# Molecular recognition of a halobacterial DUF7344 domain by a helical minibinder

A protein surface that mixes hydrocarbon with charge poses a double problem: its partner must displace water from the nonpolar groups without stranding the polar ones. Such a surface was presented by the DUF7344 domain-containing protein from Halobacteria, where helices and loops placed leucine, isoleucine and phenylalanine among acidic and basic side chains.

Target sequence: MGEETTADRLFDALTDVHRRRLLFALIDHNPQDVSELPDVPWTLSESEAVLTSKHHVHLPKLADYGLIEWERDEQIVTKGPRFDEIEPILQLLDDHRDELPVRMV

Starting binder, 81 residues: MSEAEALEEIVKILKEKLRRLKKDRPSDPGIDKLIEFADLLEALVRIIRDKGLEEILKPIEDFVRILEKAVEEYARERRRR

Predicted structure:
């Protein structure tokens, strides 16, 4: 039984590139369309495994942390009730994109 | 040495440990994800130091400590094998 602190949740949210990119996309545009279409903006990999992981692992995890709300009927993701906990870090990344490793955001 | 400089040094040490762990377990995706995140943390600490944004340093410090724990756990698994 480890207590899951805010820092632990935010760390886990940010350690996967697909989770990072979705959260970052919500800074630019809320809501985000997470349907199975190949043109979904946060889907940079064409592989079916990556898309499956987003729906089976990444979206439930972020929703469980309160960082997003996933409207399954419409396949829309919006900022969750705890999004403000991660927003300052995301805003810092957005403000300094040209100083980051190219593939991190 | 400032807090940001100290954190940057810690991250560099953790990256080196992760690189050694990757040599032992080259197909472990958990190690790859930690290396990528360590690169991101190093960039964030540098930005905070260069721009004087110390008010956001605390969450980054927490992330570095969590990364340190994760690296230590991987190191323990290596020693048992």
């Amino acid at each position: 039984m480890g207590e899951e602190t805010t820092a632990d949740r935010l760390f886990d949210a940010l350690t996967d590139v697909h989770r990072r990119r979705l959260l970052f996309a919500l800074i630019d545009h809320n809501p985000q369309d997470v349907s199975e279409l190949p043109d979904v903006p946060w889907t940079l990999s064409e592989s079916e495994a990556v898309l499956t992981s987003k729906h089976h692992v990444h979206l439930p995890k972020l929703a469980d942390y309160g960082l997003i709300e996933w409207e399954r009927d419409e396949q829309i993701v919006t900022k969750g009730p705890r999004f403000d906990e991660i927003e300052p870090i995301l805003q810092l990344l957005d403000d300094h994109r040209d100083e980051l490793p190219v593939r991190m955001v | 040495m400032s807090e940001a400089e100290a954190l940057e040094e810690i991250v560099k040490i953790l990256k080196e440990k992760l690189r050694r762990l990757k040599k032992d377990r080259p197909s472990d995706p958990g190690i790859d994800k930690l290396i990528e995140f360590a690169d991101l943390l190093e960039a964030l600490v540098r930005i905070i130091r260069d721009k004087g944004l110390e008010e956001i340093l605390k969450p980054i410090e927490d992330f570095v400590r969590i990364l340190e724990k994760a690296v230590e756990e991987y190191a323990r698994e290596r020693r048992r094998r």

All structures and effects described here came from computation rather than experiment. Each step mutated the running best, initially the starting binder, which was replaced only by a variant that improved on it.

1. The predicted affinity conferred by Leu44Tyr trailed that of the running best by far. Leu44, on the binder's second helix, had rested against target Leu92 and Leu93. No reliable complex emerged with tyrosine, whose longer ring and hydroxyl probably fitted this nonpolar spot poorly.

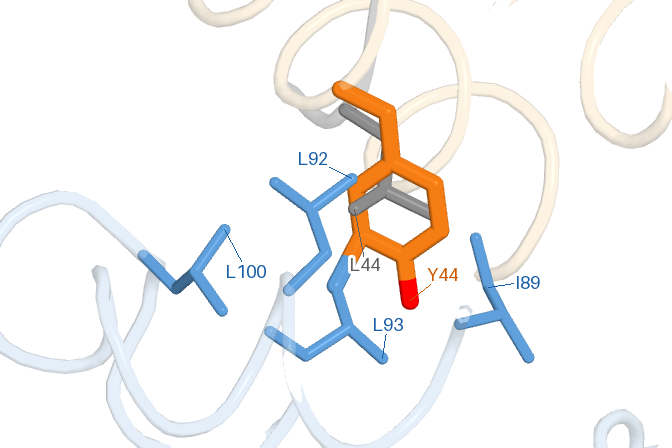
Leu44Tyr near target Leu92 and Leu93, with the old side chain gray, the new one orange and target residues blue. Only one of the repeated predictions is pictured each time, with dashes for its possible hydrogen bonds; the text goes by what most predictions agree on, which may be fewer bonds.

2. With Arg46Trp + Ile66Val, the modelled association deteriorated sharply. Arg46, on the second helix, had made no lasting contact, whereas Ile66, on the third, had covered target Ala7, Asp8 and Phe11. The variant's placement was uncertain, leaving the effects of an added indole and a shortened side chain unresolved.

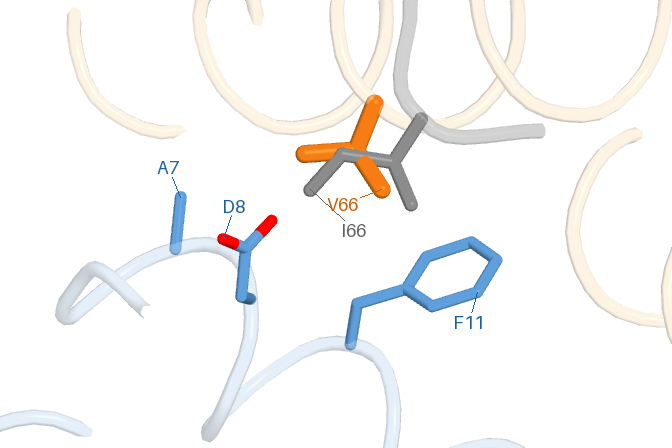
Ile66Val beside target Ala7, Asp8 and Phe11.

3. The binder carrying Lys33Gln + Glu36Thr + Ile47Leu greatly underperformed the running best in predicted binding. The second-helix mutations removed salt bridges to target Asp16 and Arg20 and reshaped the side chain facing target Leu92, His96 and Glu99. Without a dependable structure, no single cause could be identified.

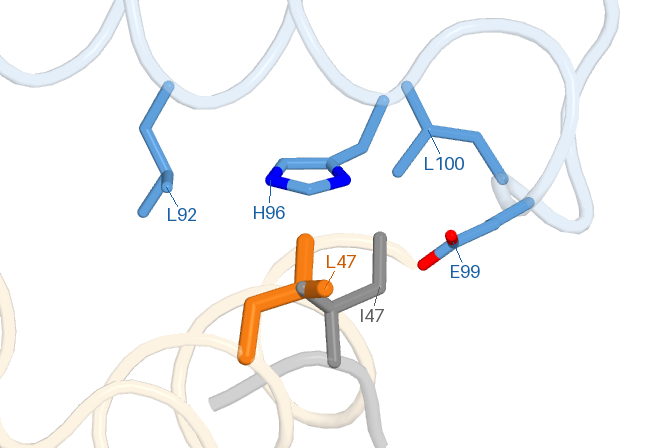
Ile47Leu beside target Leu92, His96 and Glu99.

4. With Leu40Phe + Phe63Asn in place, the binder was predicted to fall far below the running best, and it found no definite orientation. Leu40 had touched target Met104, while Phe63, on the third helix, had spanned target Leu10, Phe11, Leu14 and Ile89. Burying an amide there was plausibly costly, although crowding at position 40 could also have contributed.

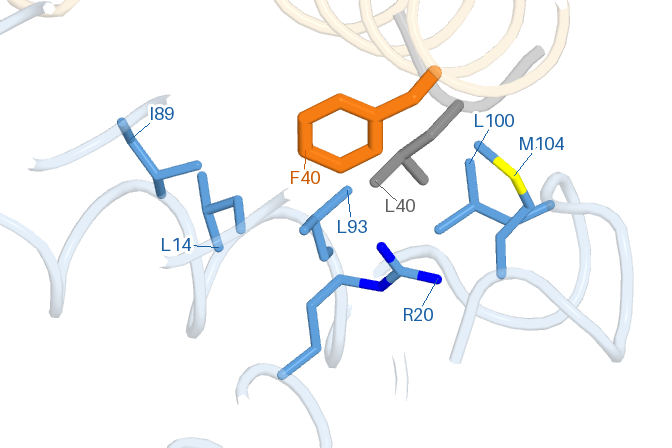
Leu40Phe near target Leu14, Leu93 and Met104.

5. When Ile66Gly was applied, binding was expected to weaken. Glycine abandoned target Ala7, Asp8 and Phe11, and although binder Ile60 reached Phe11, Leu34 left it and Glu36 lost its salt bridge. Both the missing hydrocarbon and glycine's low helix propensity probably mattered.

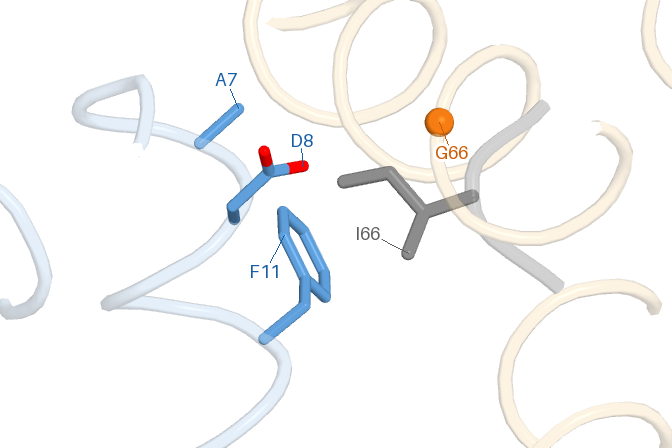
Ile66Gly opposite target Ala7, Asp8 and Phe11.

6. The computed affinity conferred by Lys33Leu + Asp62Met lay far below that of the running best. Lys33 had paired with target Asp16, and Asp62 had lain against target Ala7. Hydrocarbon may have suited these polar margins badly, but no trustworthy complex was obtained to show it.

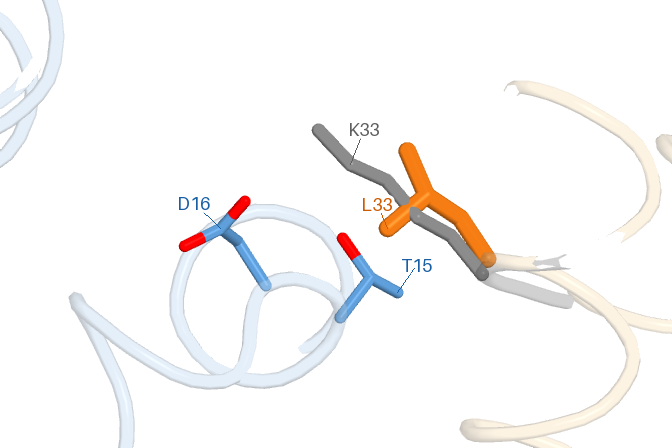
Lys33Leu, overlaid on the earlier design's pose, near target Thr15 and Asp16.

7. With Phe37Tyr + Asp62Trp, the predicted association worsened greatly, and the binding mode became uncertain. Phe37, on the second helix, had nestled against target Phe11, Leu14 and Thr15. Either a sequestered hydroxyl there or a bulky indole beside target Ala7 could have been responsible.

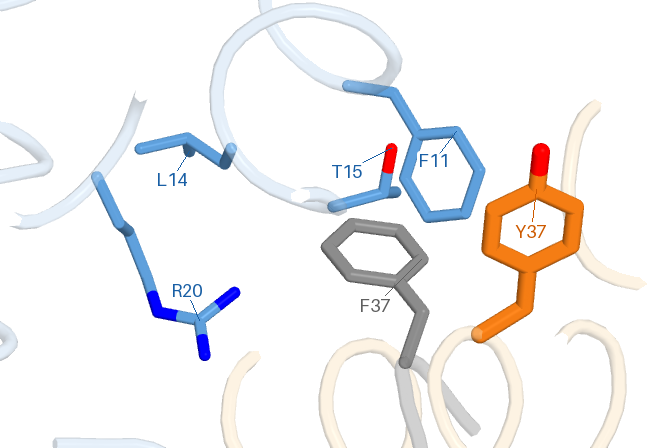
Phe37Tyr among target Phe11, Leu14, Thr15 and Arg20.

8. The variant bearing Asp62Lys + Phe63Trp + Leu67Ile underperformed the running best in modelled binding. Trp63 kept the phenylalanine's partners and hydrogen-bonded to the backbone of target Ala7; Ile67 retained target Phe11, and Lys62 merely brushed target Glu3, Glu4 and Ala7. However, binder Leu34 lost Phe11 and Ile66 lost Ala7 and Asp8, suggesting that the new bond came at the expense of neighbouring packing.

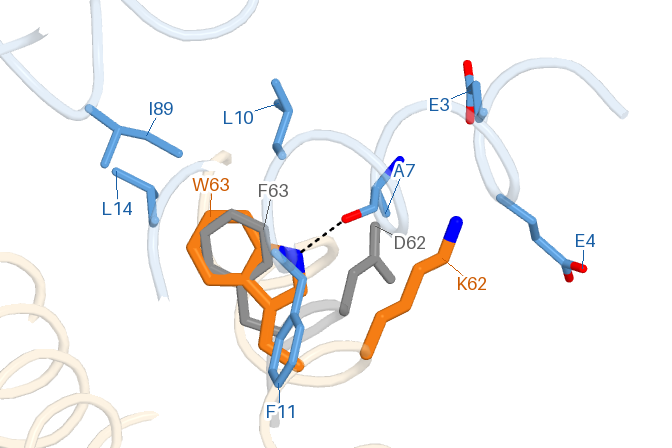
Phe63Trp and Asp62Lys near target Glu3, Glu4, Ala7 and Phe11.

9. With Ala70Arg in place, the binder was predicted to outbind the running best, and the mutation was carried forward. Alanine, on the third helix, had made no sustained contact, whereas arginine lay against target Phe11. Its long side chain presumably covered more of the ring while leaving its charge accessible to water.

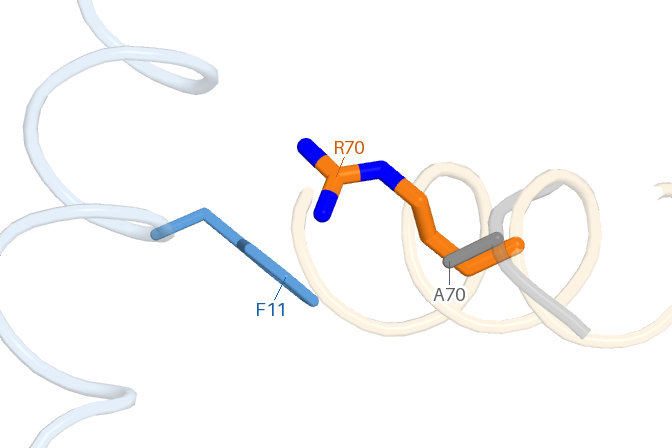
Ala70Arg beside target Phe11.

10. When Glu36Val + Ile66Val was applied, predicted binding weakened. Val36 exchanged the salt bridge to target Arg20 for packing against target Thr15 and Met104, and Val66 held only target Ala7. Binder Lys33 also left target Asp16 and approached the like-charged Arg19, while Phe37 lost target Leu14 and Thr15. The new packing apparently failed to repay these losses.

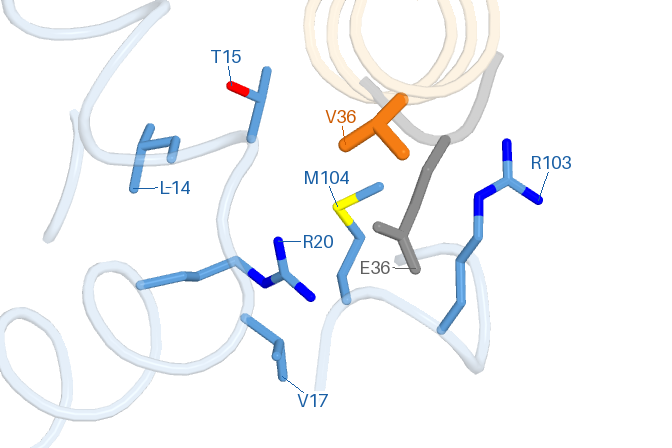
Glu36Val near target Thr15, Arg20 and Met104.

11. The modelled affinity conferred by Lys33Gln + Glu36Trp + Leu44Ile trailed that of the running best. Trp36 spread over target Thr15, Arg20, Val102 and Met104, and Ile44 preserved the leucine's contacts. Yet both salt bridges disappeared, binder Phe37 withdrew from target Leu14 and Thr15, and Ile48 left target Leu92. Wider coverage at the edge seemingly did not compensate.

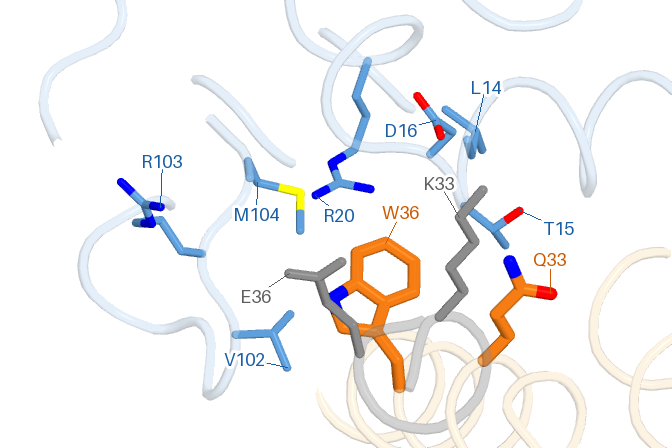
Glu36Trp and Lys33Gln near target Thr15, Asp16, Arg20 and Met104.

12. With Asp39Lys + Phe63Lys + Leu67Ile, the computed association deteriorated severely, yielding no credible complex. Asp39 had only grazed target Met104, and Leu67 had touched target Phe11. The likeliest liability was Lys63, which directed a charge toward the target's hydrophobic patch, though it was not tested alone.

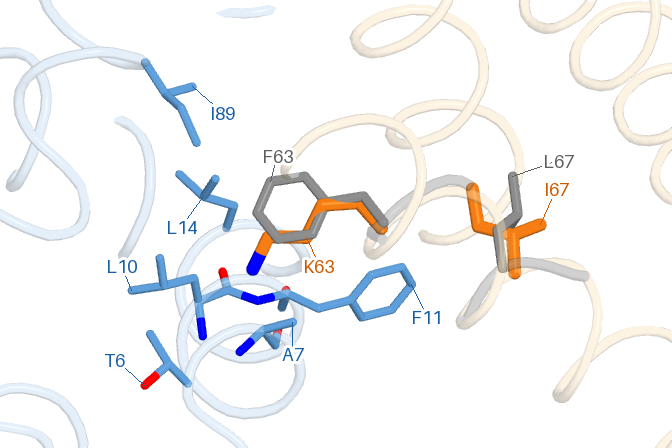
Phe63Lys and Leu67Ile, overlaid on the earlier design's pose, near target Leu10, Phe11 and Leu14.

13. The binder carrying Ala43Val + Ile47Tyr fell far short of the running best in predicted binding and could not be placed reliably. Ala43 had just reached target Leu100, and Ile47 had fitted against target Leu92, His96 and Glu99. Enlarging both on adjacent helical turns may have overfilled the space.

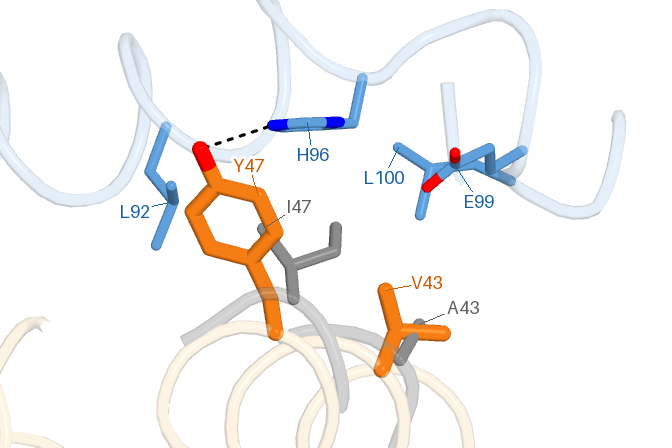
Ile47Tyr and Ala43Val near target Leu92, His96, Glu99 and Leu100.

14. With Lys33Tyr + Ile48Phe + Phe63Val in place, the modelled binder greatly underperformed the running best. Tyr33 surrendered the bridge to target Asp16, Phe48 kept only a glancing contact with target Leu92, and Val63 retained target Ala7 and Leu10 but lost Phe11, Leu14 and Ile89. Valine was probably too short, although all three sites had suffered.

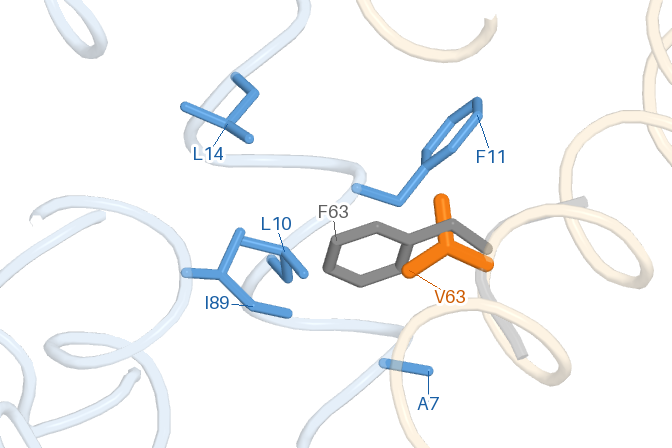
Phe63Val opposite target Ala7, Leu10, Phe11, Leu14 and Ile89.

15. When Phe63His was applied, binding was expected to weaken drastically, and no well-defined complex resulted. Histidine retained a flat ring but brought polar nitrogens toward target Leu10, Phe11, Leu14 and Ile89. This single mutation suggested that the site required nonpolar character more than aromaticity.

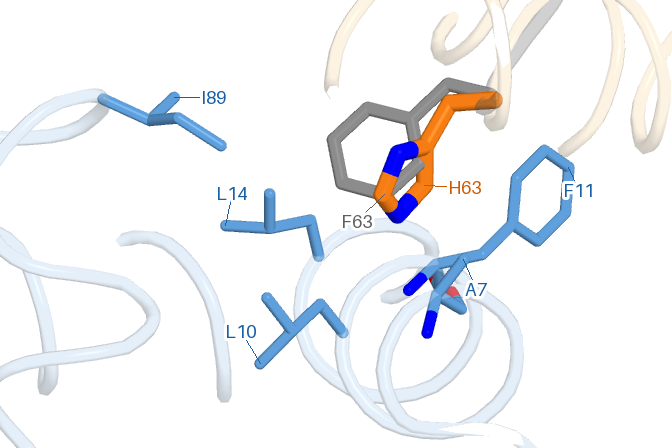
Phe63His, overlaid on the earlier design's pose, near target Leu10, Phe11, Leu14 and Ile89.

16. The predicted affinity conferred by Lys22Leu + Phe63Leu exceeded that of the running best, and both mutations were retained. Position 22, on the first helix, had no persistent target contact before or after. Leu63 held target Leu10 and Phe11 but released Ala7, Leu14 and Ile89, so the contacts did not explain the gain. An easier fit or an indirect effect of Leu22 remained possible.

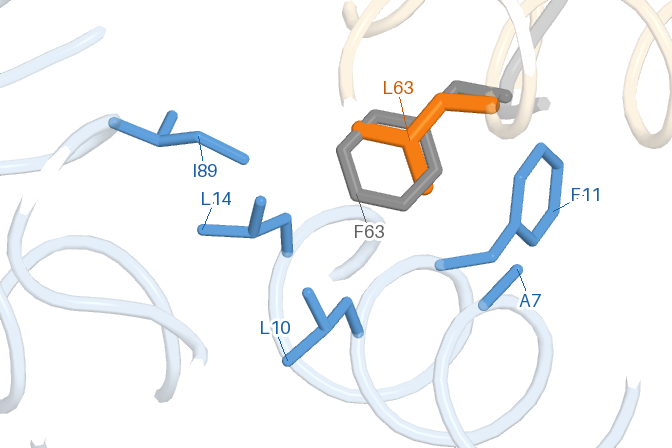
Phe63Leu near target Leu10, Phe11, Leu14 and Ile89.

17. With Lys33Gln + Leu44Ala + Lys51His, the modelled association improved, and all three were carried forward. Gln33 traded the bridge to target Asp16 for packing on target Thr15, while Ala44 only skimmed target Leu92 and Leu93. His51 kept the lysine's contact with target His96 and added a hydrogen bond to target Glu99; binder Pro59 also gained target Ile89. The smaller residue at 44 may have let the helices settle differently, but no mutation could be credited individually.

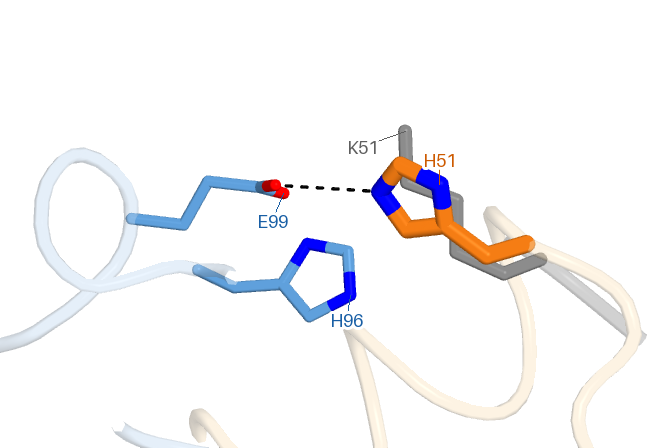
Lys51His beside target His96 and Glu99.

18. The variant bearing Phe37Thr roughly matched the running best in predicted binding and was not adopted. Threonine kept target Phe11 and Thr15 but lost Leu14. Salt bridges gained between binder Glu36 and target Arg20, and between binder Lys69 and target Asp8, may have offset the missing ring.

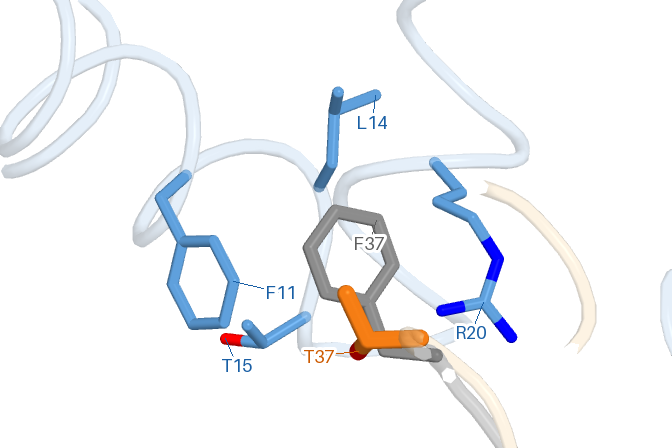
Phe37Thr near target Phe11, Leu14, Thr15 and Arg20.

19. With Ile48Trp in place, the binder was predicted to underperform the running best. Isoleucine had packed against target Leu92, whereas tryptophan found no steady partner, and binder Ile60 lost target Ile89. The indole was probably too large to sit there, and a new hydrogen bond from binder His51 to target His96 did not make up the difference.

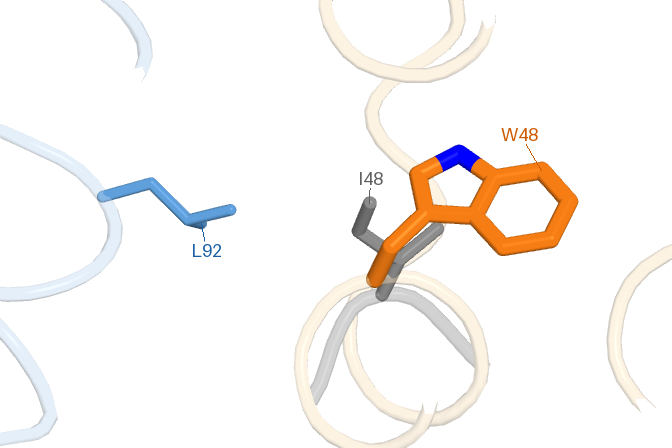
Ile48Trp beside target Leu92.

The best design overall was that of step 17, carrying Lys22Leu + Lys33Gln + Leu44Ala + Lys51His + Phe63Leu + Ala70Arg. Its interface was modelled with confidence, and its predicted binding far surpassed that of the starting binder.

Final sequence: MSEAEALEEIVKILKEKLRRLLKDRPSDPGIDQLIEFADLLEAAVRIIRDHGLEEILKPIEDLVRILEKRVEEYARERRRR

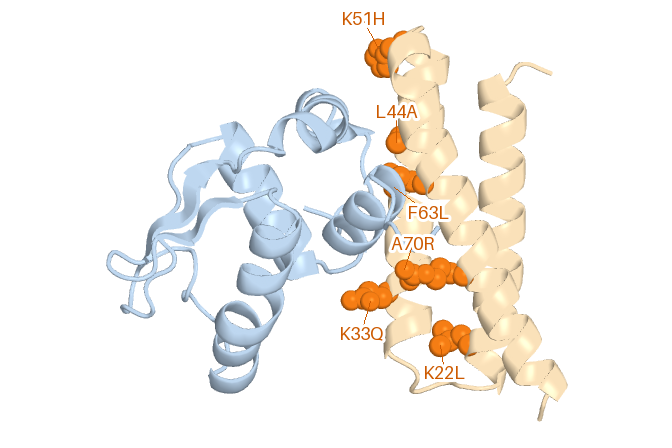
The final complex, with the target pale blue, the binder pale orange and side chains differing from the start as orange spheres.

The predictions favored a binder that surrounded target Phe11, using Leu34, Phe37, Leu63, Ile66, Leu67 and Arg70. Position 63 did best with a medium or large nonpolar side chain, position 66 with isoleucine and position 70 with a long reach, while position 37 tolerated threonine. A second, aliphatic group, comprising binder Leu40, Ile47, Ile48, Ile56, Pro59 and Ile60, covered the target's surface around Ile89, Leu92 and Leu93, and alanine sufficed at 44. At the rim, the favored design offered polar partners: His51 for target Glu99, Asp39 for target Arg103 and Gln33 against target Thr15.

The predictions argued against polar or charged groups at 63, glycine at 66 and large rings at 44 or 48. Less certainly, because other mutations accompanied them, they also disfavored added bulk at 43 and 47 and hydrophobic replacements for the polar residues at 33 and 36.